Substitutions in a minibinder against a Maritimibacter DUF1801 domain-containing protein

Target, the DUF1801 domain-containing protein: MAGKAETDDMKALAQRLVAIIHAALPDATLGQKWNAPSFAVAGRDLITLNLPPKGGQVRVIFHRGAKAKDTDTGARLIDEPEGRLTWPSDQRAIACFKLGEDIDGDWLSRVCQNWVRAAALG

Starting minibinder, 67 residues: PEFSPNMSVDELISYLQSKYPDFEFFLESQAEEIAESEGKTEQQIEDMLKNDLEAFQEIVRRFLRRQ

This is the structural model for those sequences.
Amino acid sequence: MAGKAETDDMKALAQRLVAIIHAALPDATLGQKWNAPSFAVAGRDLITLNLPPKGGQVRVIFHRGAKAKDTDTGARLIDEPEGRLTWPSDQRAIACFKLGEDIDGDWLSRVCQNWVRAAALG
Amino acid sequence: PEFSPNMSVDELISYLQSKYPDFEFFLESQAEEIAESEGKTEQQIEDMLKNDLEAFQEIVRRFLRRQ
């Protein structure tokens, strides 16, 4: 369903999100894992982008990597009072950004910073 | 239940991550286990699997059996 123009738009959206995240986390290292951009802080990958081939959206996935013990008890790693994150588990959260939608950069920056701080404490 | 036999590794990653958000974390776990067993880095294992469709498909089958 995606044409070349929509694919270019998806890449542009991902690039804008990458720029916002990197500005929020200047000490992070941007790399790739399994074809996806991934931000590492202190050698731990904590934030990755997921670009589905359809649906016109980019997911920003907050996590603590495969080695960190995760739970699903409702004790979520950070408080996010606007309810904009989806939580598959206590230590995995997803923010969805759609084509044509304005990006709330201040919100994203705060979530990134809170996530990194919380991940460093546990 | 079965993925298309014509999909490349890159296409499988995109497809499965779209359908199963936890697929990437499963890949990380598999790569970590293999890296430890073979005395290699996780990046070396990722590179190896991305260049070996049959091996990658077996990883995918393991994931799908757990679903």
């Amino acid at each position: 369903m995606a044409g070349k123009a929509e694919t270019d738009d998806m890449k542009a959206l991902a690039q804008r999100l990458v720029a916002i995240i990197h500005a929020a986390l200047p000490d992070a290292t941007l790399g790739q894992k399994w074809n996806a951009p991934s931000f590492a802080v202190a050698g731990r990958d904590l934030i990755t982008l997921n670009l589905p081939p359809k649906g016109g959206q980019v997911r920003v996935i907050f996590h603590r990597g495969a080695k960190a013990k995760d739970t699903d008890t409702g004790a979520r790693l950070i408080d996010e009072p606007e309810g904009r994150l989806t939580w598959p588990s206590d230590q995995r959260a997803i923010a969805c950004f759609k084509l044509g939608e304005d990006i709330d950069g201040d919100w994203l920056s705060r979530v990134c910073q809170n996530w990194v701080r919380a991940a460093a404490l546990g | 239940p079965e993925f298309s036999p014509n999909m490349s590794v890159d296409e499988l990653i995109s497809y499965l991550q779209s359908k199963y958000p936890d697929f990437e974390f499963f890949l990380e776990s598999q790569a970590e286990e293999i890296a430890e067993s073979e005395g290699k880095t996780e990046q070396q294992i990722e590179d190896m699997l991305k260049n070996d469709l049959e091996a990658f498909q077996e990883i995918v089958r393991r994931f799908l059996r757990r679903q």

The site combined strand residues of the target, including K33, R59 and I61, with loops carrying W34, N35, P52, P53, H63, K67 and R92. In the starting design, binder helix 1 lay against target N35, P52, P53 and R59, while helix 2 reached target W34, I61, H63, K67 and R92. Helices 3 and 4 also met target W34. Every structure and outcome here was computed by structure prediction, and no binding was measured.

Variant 1. F25L replaced a phenylalanine in binder helix 2 that rested against target I61, H63 and R92. The substitution was predicted to reduce affinity sharply relative to the starting design, which served as the first baseline. The binder could no longer be placed reliably. In this sequence context, the smaller leucine may have covered too little of the patch to anchor the helix.

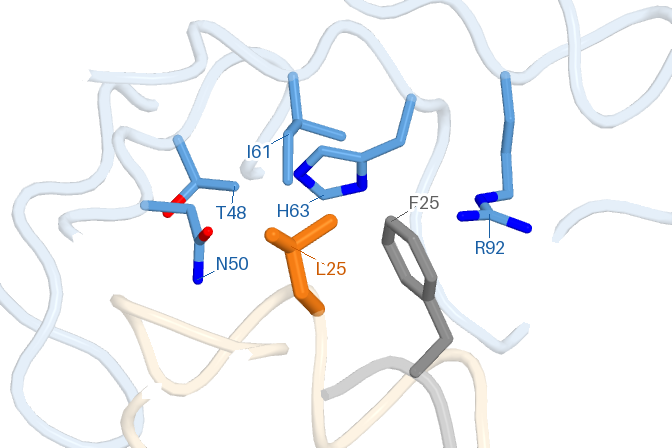
F25L laid onto the baseline pose, with the old side chain in gray, the new one in orange, and target residues including I61, H63 and R92 in blue. In every panel, a dashed line is a polar contact in that particular model; a bond that most other predictions lack is treated as absent in the text.

Variant 2. S14A+F25M changed a helix 1 serine that grazed target P53, along with the phenylalanine on target I61, H63 and R92. The pair made predicted binding essentially no different, and the baseline was kept. Binder A14 still grazed target P53, while M25 lay against target H63, G65 and R92. A long, flexible methionine could apparently stand in for the ring, although it was not tested alone.

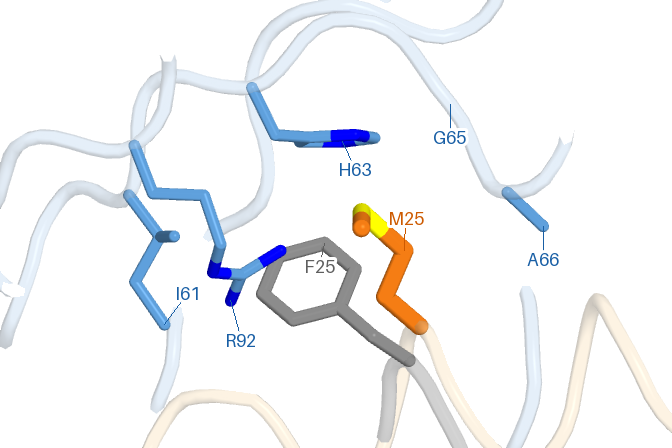
F25M beside target I61, H63, G65 and R92.

Variant 3. F25N+A31S altered the same phenylalanine and a helix 2 alanine at the edge of target W34. The predicted outcome was a loss of affinity. No dependable pose emerged. A short, polar asparagine was probably a poor replacement for the ring's nonpolar surface, but the serine could have contributed.

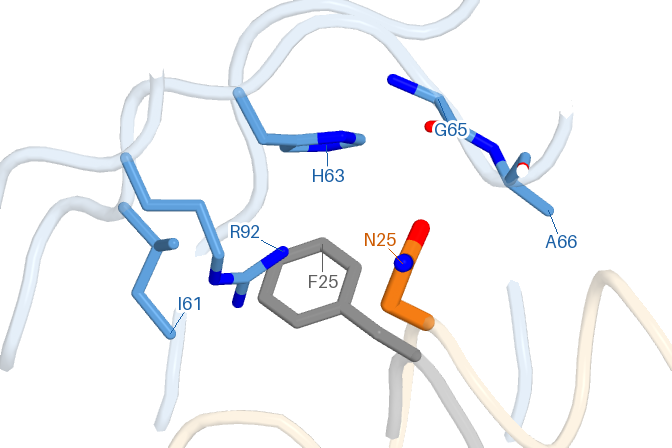
F25N with target I61, H63 and R92.

Variant 4. K50H replaced a helix 3 lysine that lay along target W34 and hydrogen-bonded to target N35. Once the binder acquired K50H, the complex was expected to be far less stable. Its geometry became uncertain. Lysine offers a long aliphatic stem with a polar tip, and the shorter, stiffer histidine plausibly could not serve both target residues at once.

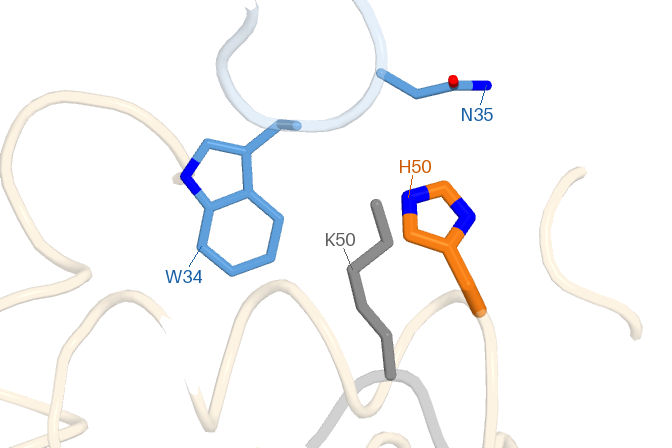
K50H next to target W34 and N35.

Variant 5. E24Y replaced a helix 2 glutamate that only brushed target K33, W34 and T48. With E24Y on the binder, predicted binding went up against the baseline. The tyrosine settled against those same residues. Elsewhere, binder Q17 gained a hydrogen bond to the backbone of target W34, and binder E28 gained a salt bridge to target K33. The ring seemed to fill space that the glutamate had left loose, perhaps steadying its neighbors. E24Y entered the baseline.

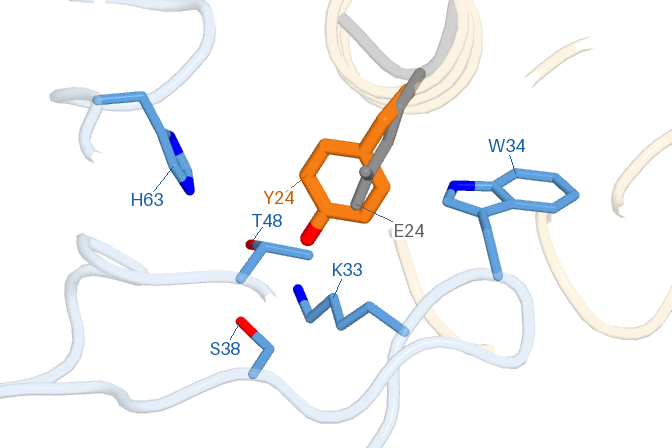
E24Y among target K33, W34, S38 and T48.

Variant 6. E32P+F56L changed a helix 2 glutamate resting on target K67 and a helix 4 phenylalanine resting on target W34. Computed binding came out far weaker than for the baseline. The model settled on no clear arrangement. Proline tends to disrupt a helix, and leucine would have offered the tryptophan less surface, so either or both could have been responsible.

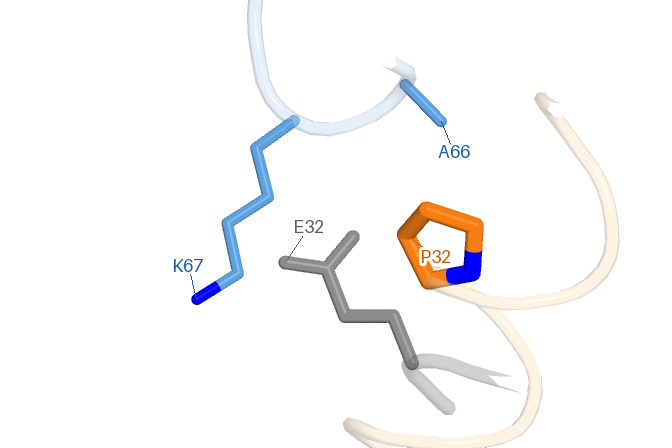
E32P near target A66 and K67.

Variant 7. Y24A+K50Q removed the binder's ring on target K33, W34 and T48 and exchanged the lysine serving target W34 and N35. The substitutions reduced predicted affinity. Binder A24 made no lasting contact, and both the Q17 bond to the target W34 backbone and the E28 bridge to target K33 disappeared. Binder Q50 preserved the lysine's packing and hydrogen bond. This pointed toward the truncation at position 24, without isolating it.

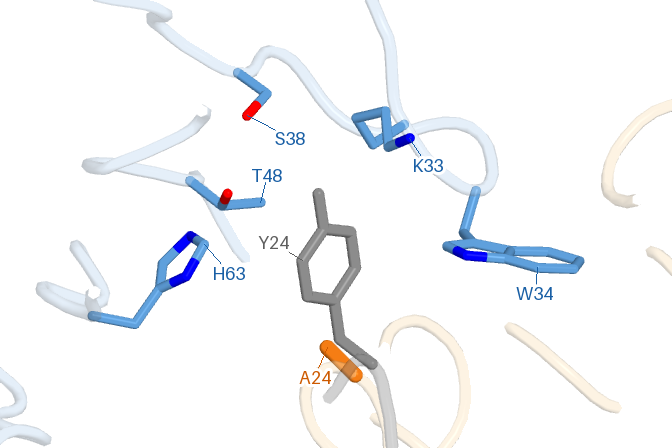
Y24A facing target K33, W34 and T48.

Variant 8. D22M+A31Y changed a binder loop aspartate that skimmed target P88 and R92, and the alanine bordering target W34. Together they made modelled binding weaker. Binder M22 lay against target P88, R92 and I94, but Y31 found no stable partner and the binder shifted. Its F25 picked up target W34, G65 and A66, while D10 lost its bond to target N35, I13 its packing on target W34, and Q17 its bond to that residue's backbone. The bulky tyrosine may have forced the move, at the expense of helix 1.

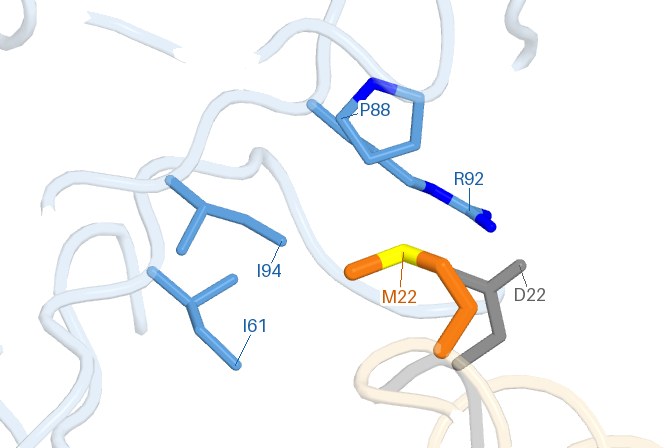
D22M with target P88, R92 and I94.

Variant 9. D22L changed only that loop aspartate, at the fringe of target P88 and R92. The predicted outcome was a gain of affinity. Binder L22 made firm contact with target P88. A proline ring presents a nonpolar face, which probably suited leucine better than a carboxylate that prefers to stay hydrated. The baseline became D22L+E24Y.

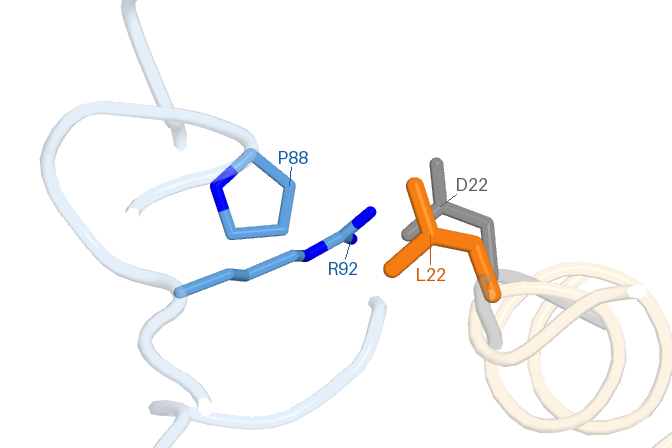
D22L beside target P88 and R92.

Variant 10. Y24E+F25L removed the binder's adjacent rings, one on target K33, W34 and T48, the other on target I61, H63 and R92. With both substitutions, the complex was expected to be about as stable as before, and the baseline stood. Binder E24 made only glancing contacts, L25 kept target H63 and R92, and E28 lost its hold on target W34. The thinner contacts did not explain the neutral result. This sequence differed from variant 1 only by D22L, suggesting that the loop leucine made L25 easier to tolerate.

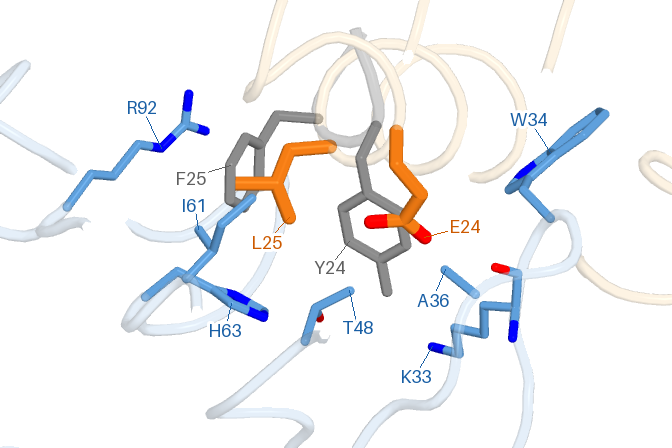
Y24E+F25L with target K33, W34, T48, I61, H63 and R92.

Variant 11. E28M replaced a helix 2 glutamate that formed a salt bridge with target K33 and both touched and hydrogen-bonded to target W34. With E28M on the binder, predicted binding fell steeply from the baseline. No trustworthy placement remained. Methionine has comparable length but no carboxylate, so the loss of polar pairing was a likely cause.

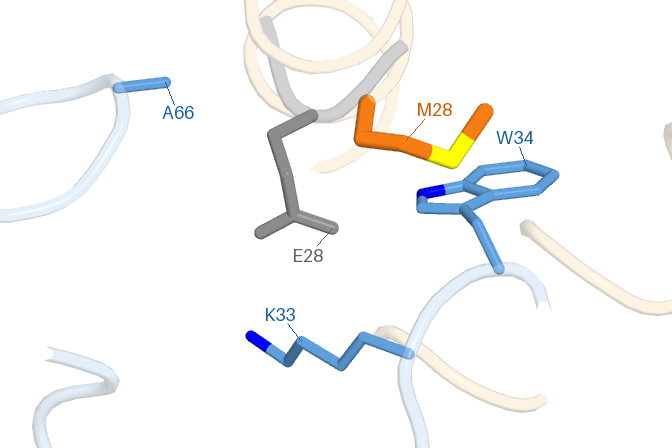
E28M laid onto the baseline pose, near target K33, W34 and A66.

Variant 12. Q17F replaced a helix 1 glutamine that hydrogen-bonded to the backbone of target W34 and, through its own backbone, to target N50. Predicted binding came out weaker than for the baseline. Binder F17 kept the bond to target N50 and leaned on target W34 instead of bonding to it. Binder E28 also came close to the similarly charged target D45. In this background, the new packing may not have repaid the lost bond and the added repulsion.

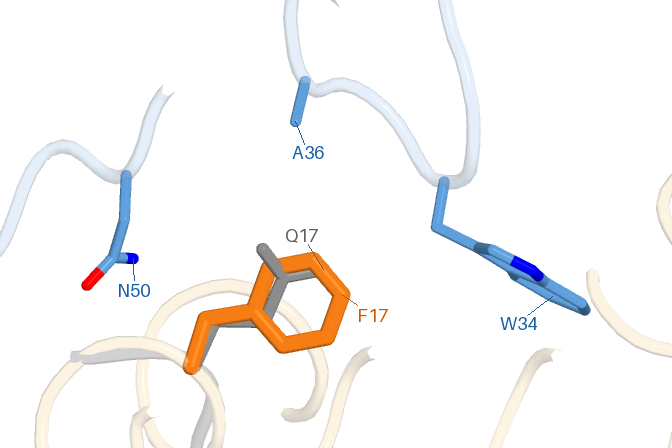
Q17F with target W34, A36 and N50.

Variant 13. L49E replaced a helix 3 leucine in contact with target W34. The substitution greatly reduced predicted affinity. The binder had no well-defined position afterward. The likely reason was that a charge had entered the nonpolar lining around the tryptophan, where it would have to shed water with little compensation.

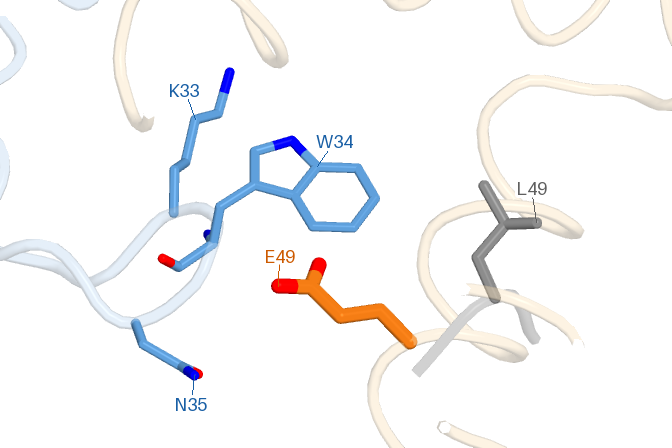
L49E laid onto the baseline pose, by target K33, W34 and N35.

Variant 14. F25L+E28M changed the phenylalanine on target I61, H63 and R92 together with the glutamate engaging target K33 and W34. The combination made computed binding much weaker. No reliable contacts could be read. E28M alone had done similar damage in variant 11, so it could account for the result, and F25L provided no rescue.

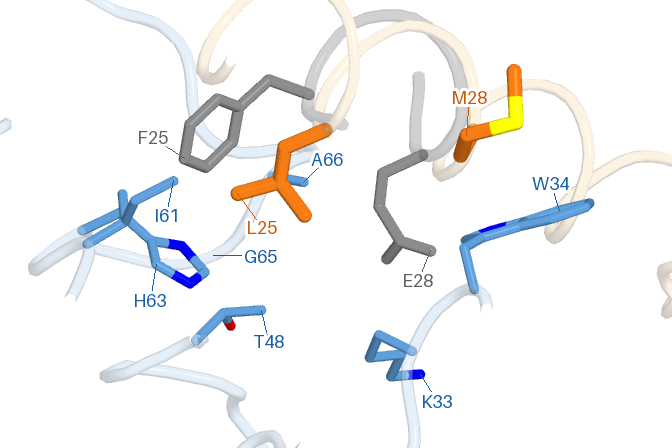
F25L+E28M among target K33, W34, I61 and H63.

Variant 15. Q17F+F25L changed the glutamine bonded to target W34 and N50, and the phenylalanine on target I61, H63 and R92. The predicted outcome was a gain of affinity. Binder F17 rested on target W34, with backbone bonds to target N50 and R59, and L25 met target H63, G65 and R92. Binder L22 now reached target R92, while Y24 hydrogen-bonded to target S38 and D45. Only F25L separated this sequence from variant 12, so the leucine that had hurt the starting design helped here, possibly by letting its neighbors seat more closely. Both substitutions were carried forward, giving Q17F+D22L+E24Y+F25L.

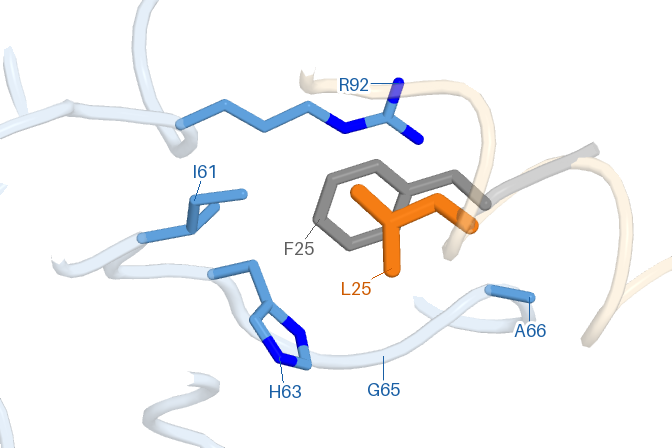
F25L with target I61, H63, G65 and R92.

Variant 16. L27E replaced a helix 2 leucine that pressed against target W34. Once the binder carried L27E, the complex was expected to be much less stable. The docking arrangement was left unresolved. As at binder position 49, a carboxylate was probably ill suited to the enclosure around the tryptophan, and it may also have disturbed the binder's own core.

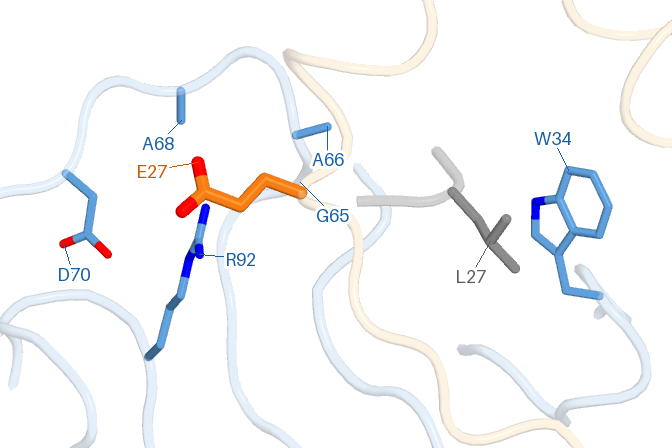
L27E laid onto the baseline pose, with target W34, G65, A66 and R92.

Variant 17. E28M was made on the updated baseline, where the glutamate still paired with target K33 and touched and bonded to target W34, but also sat near target D45. With E28M on the binder, predicted binding went down. This time a pose survived, in which binder M28 merely brushed target W34, D45, H63, G65 and A66, and Y24 gained contact with target A36. Methionine again seemed unable to replace the polar interactions. Relief of repulsion from target D45 may have made the penalty milder than in variant 11.

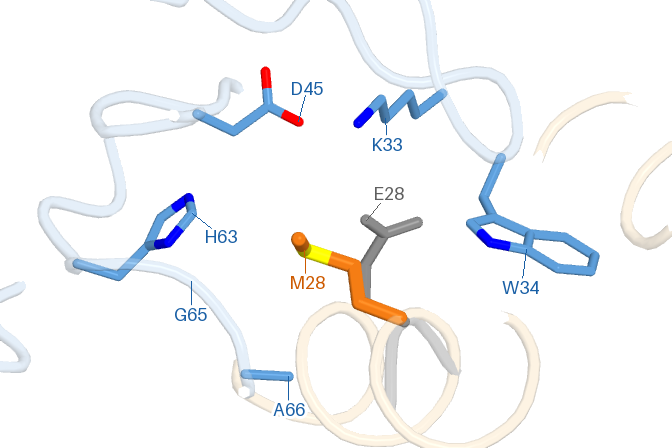
E28M among target K33, W34, D45 and H63.

Variant 18. F17Q+Y24N restored glutamine where phenylalanine had rested on target W34, and replaced the tyrosine that lay on target K33, W34 and T48 and bonded to target S38 and D45. Predicted binding came out stronger than for the baseline. Binder N24 hydrogen-bonded to the backbone of target W34. Binder Q17 kept the backbone bonds to target N50 and R59 and added a bond to the backbone of target L51, while the backbone of binder P21 engaged target N50. Binder E28 lost its salt bridge and its bond to target W34 but packed against target K33, which now paired with binder E42. Binder L25 drew away from target G65. The new hydrogen bonds may have outweighed the lost aromatic packing, and both substitutions were kept.

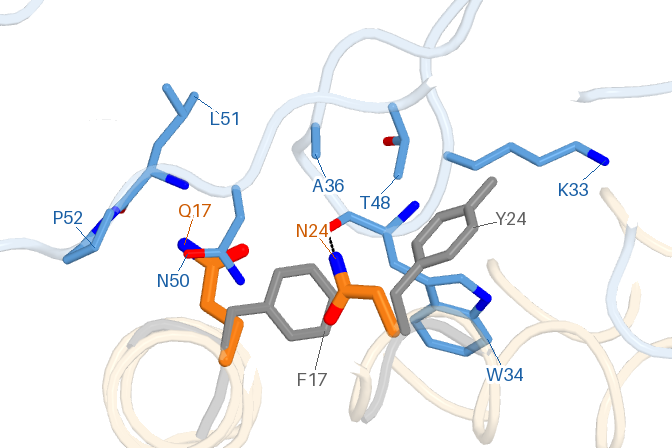
F17Q+Y24N with target K33, W34, T48, N50 and L51.

Variant 19. L27A+L49V shortened the leucines of binder helices 2 and 3 that lay against target W34. The substitutions reduced predicted affinity, and the baseline was retained. Both smaller residues still touched the tryptophan, but the hydrogen bonds rearranged. Binder Q17 switched from the backbone of target L51 to that of W34, binder N24 switched from the backbone of target W34 to that of K33, and binder P21 lost its bond to target N50. A looser fit around the tryptophan was a plausible cause, though neither substitution could be singled out.

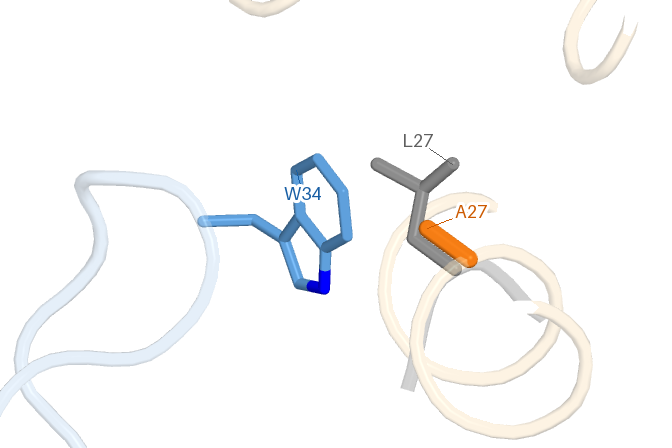
L27A beside target W34.

The best design overall was variant 18, which differed from the start by D22L+E24N+F25L. It was predicted to bind far better than the starting design, and its interface was modelled with confidence.

Final sequence: PEFSPNMSVDELISYLQSKYPLFNLFLESQAEEIAESEGKTEQQIEDMLKNDLEAFQEIVRRFLRRQ

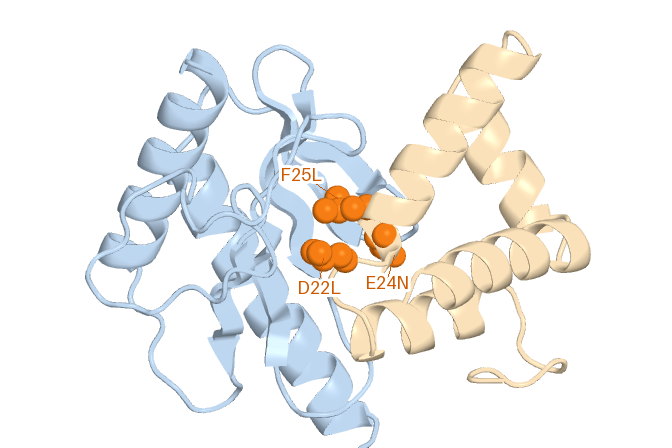
The whole final complex, with the target in pale blue, the binder in pale orange, and the side chains that differ from the start as orange spheres.

Above all, the predictions favored a close, largely nonpolar enclosure for target W34, formed by binder I13, L27, L49 and F56 together with E46 and K50. Positions 27 and 49 did best as leucine: glutamate at either was very costly, and shrinking both also lost ground. Position 50 appeared to need a long side chain with a polar tip for target N35. Lysine served, glutamine kept the contacts within an unfavorable pair, and histidine fared very poorly.

At the neighboring patch, the predictions favored leucine over aspartate at binder position 22, against target P88 and R92, and a nonpolar residue at position 25, against target H63 and R92. Leucine suited position 25 only in some backgrounds, all of which contained L22. At position 24, tyrosine improved on glutamate, apparently through packing, but the best combination was N24 with Q17, both hydrogen-bonding to the target backbone. The final design differed from variant 10 only at position 24, which supported asparagine over glutamate there. Glutamate was preferred to methionine at binder position 28, beside target K33, in every background tried. Binder E36 and E42 formed salt bridges with target K67 and K33, respectively, but were never varied.

The predictions argued against charge in the leucine lining around target W34 and against losing the carboxylate at binder position 28. Proline at 32, leucine at 56, tyrosine at 31, asparagine at 25 and alanine at 24 were also suspect, although each appeared only alongside another substitution.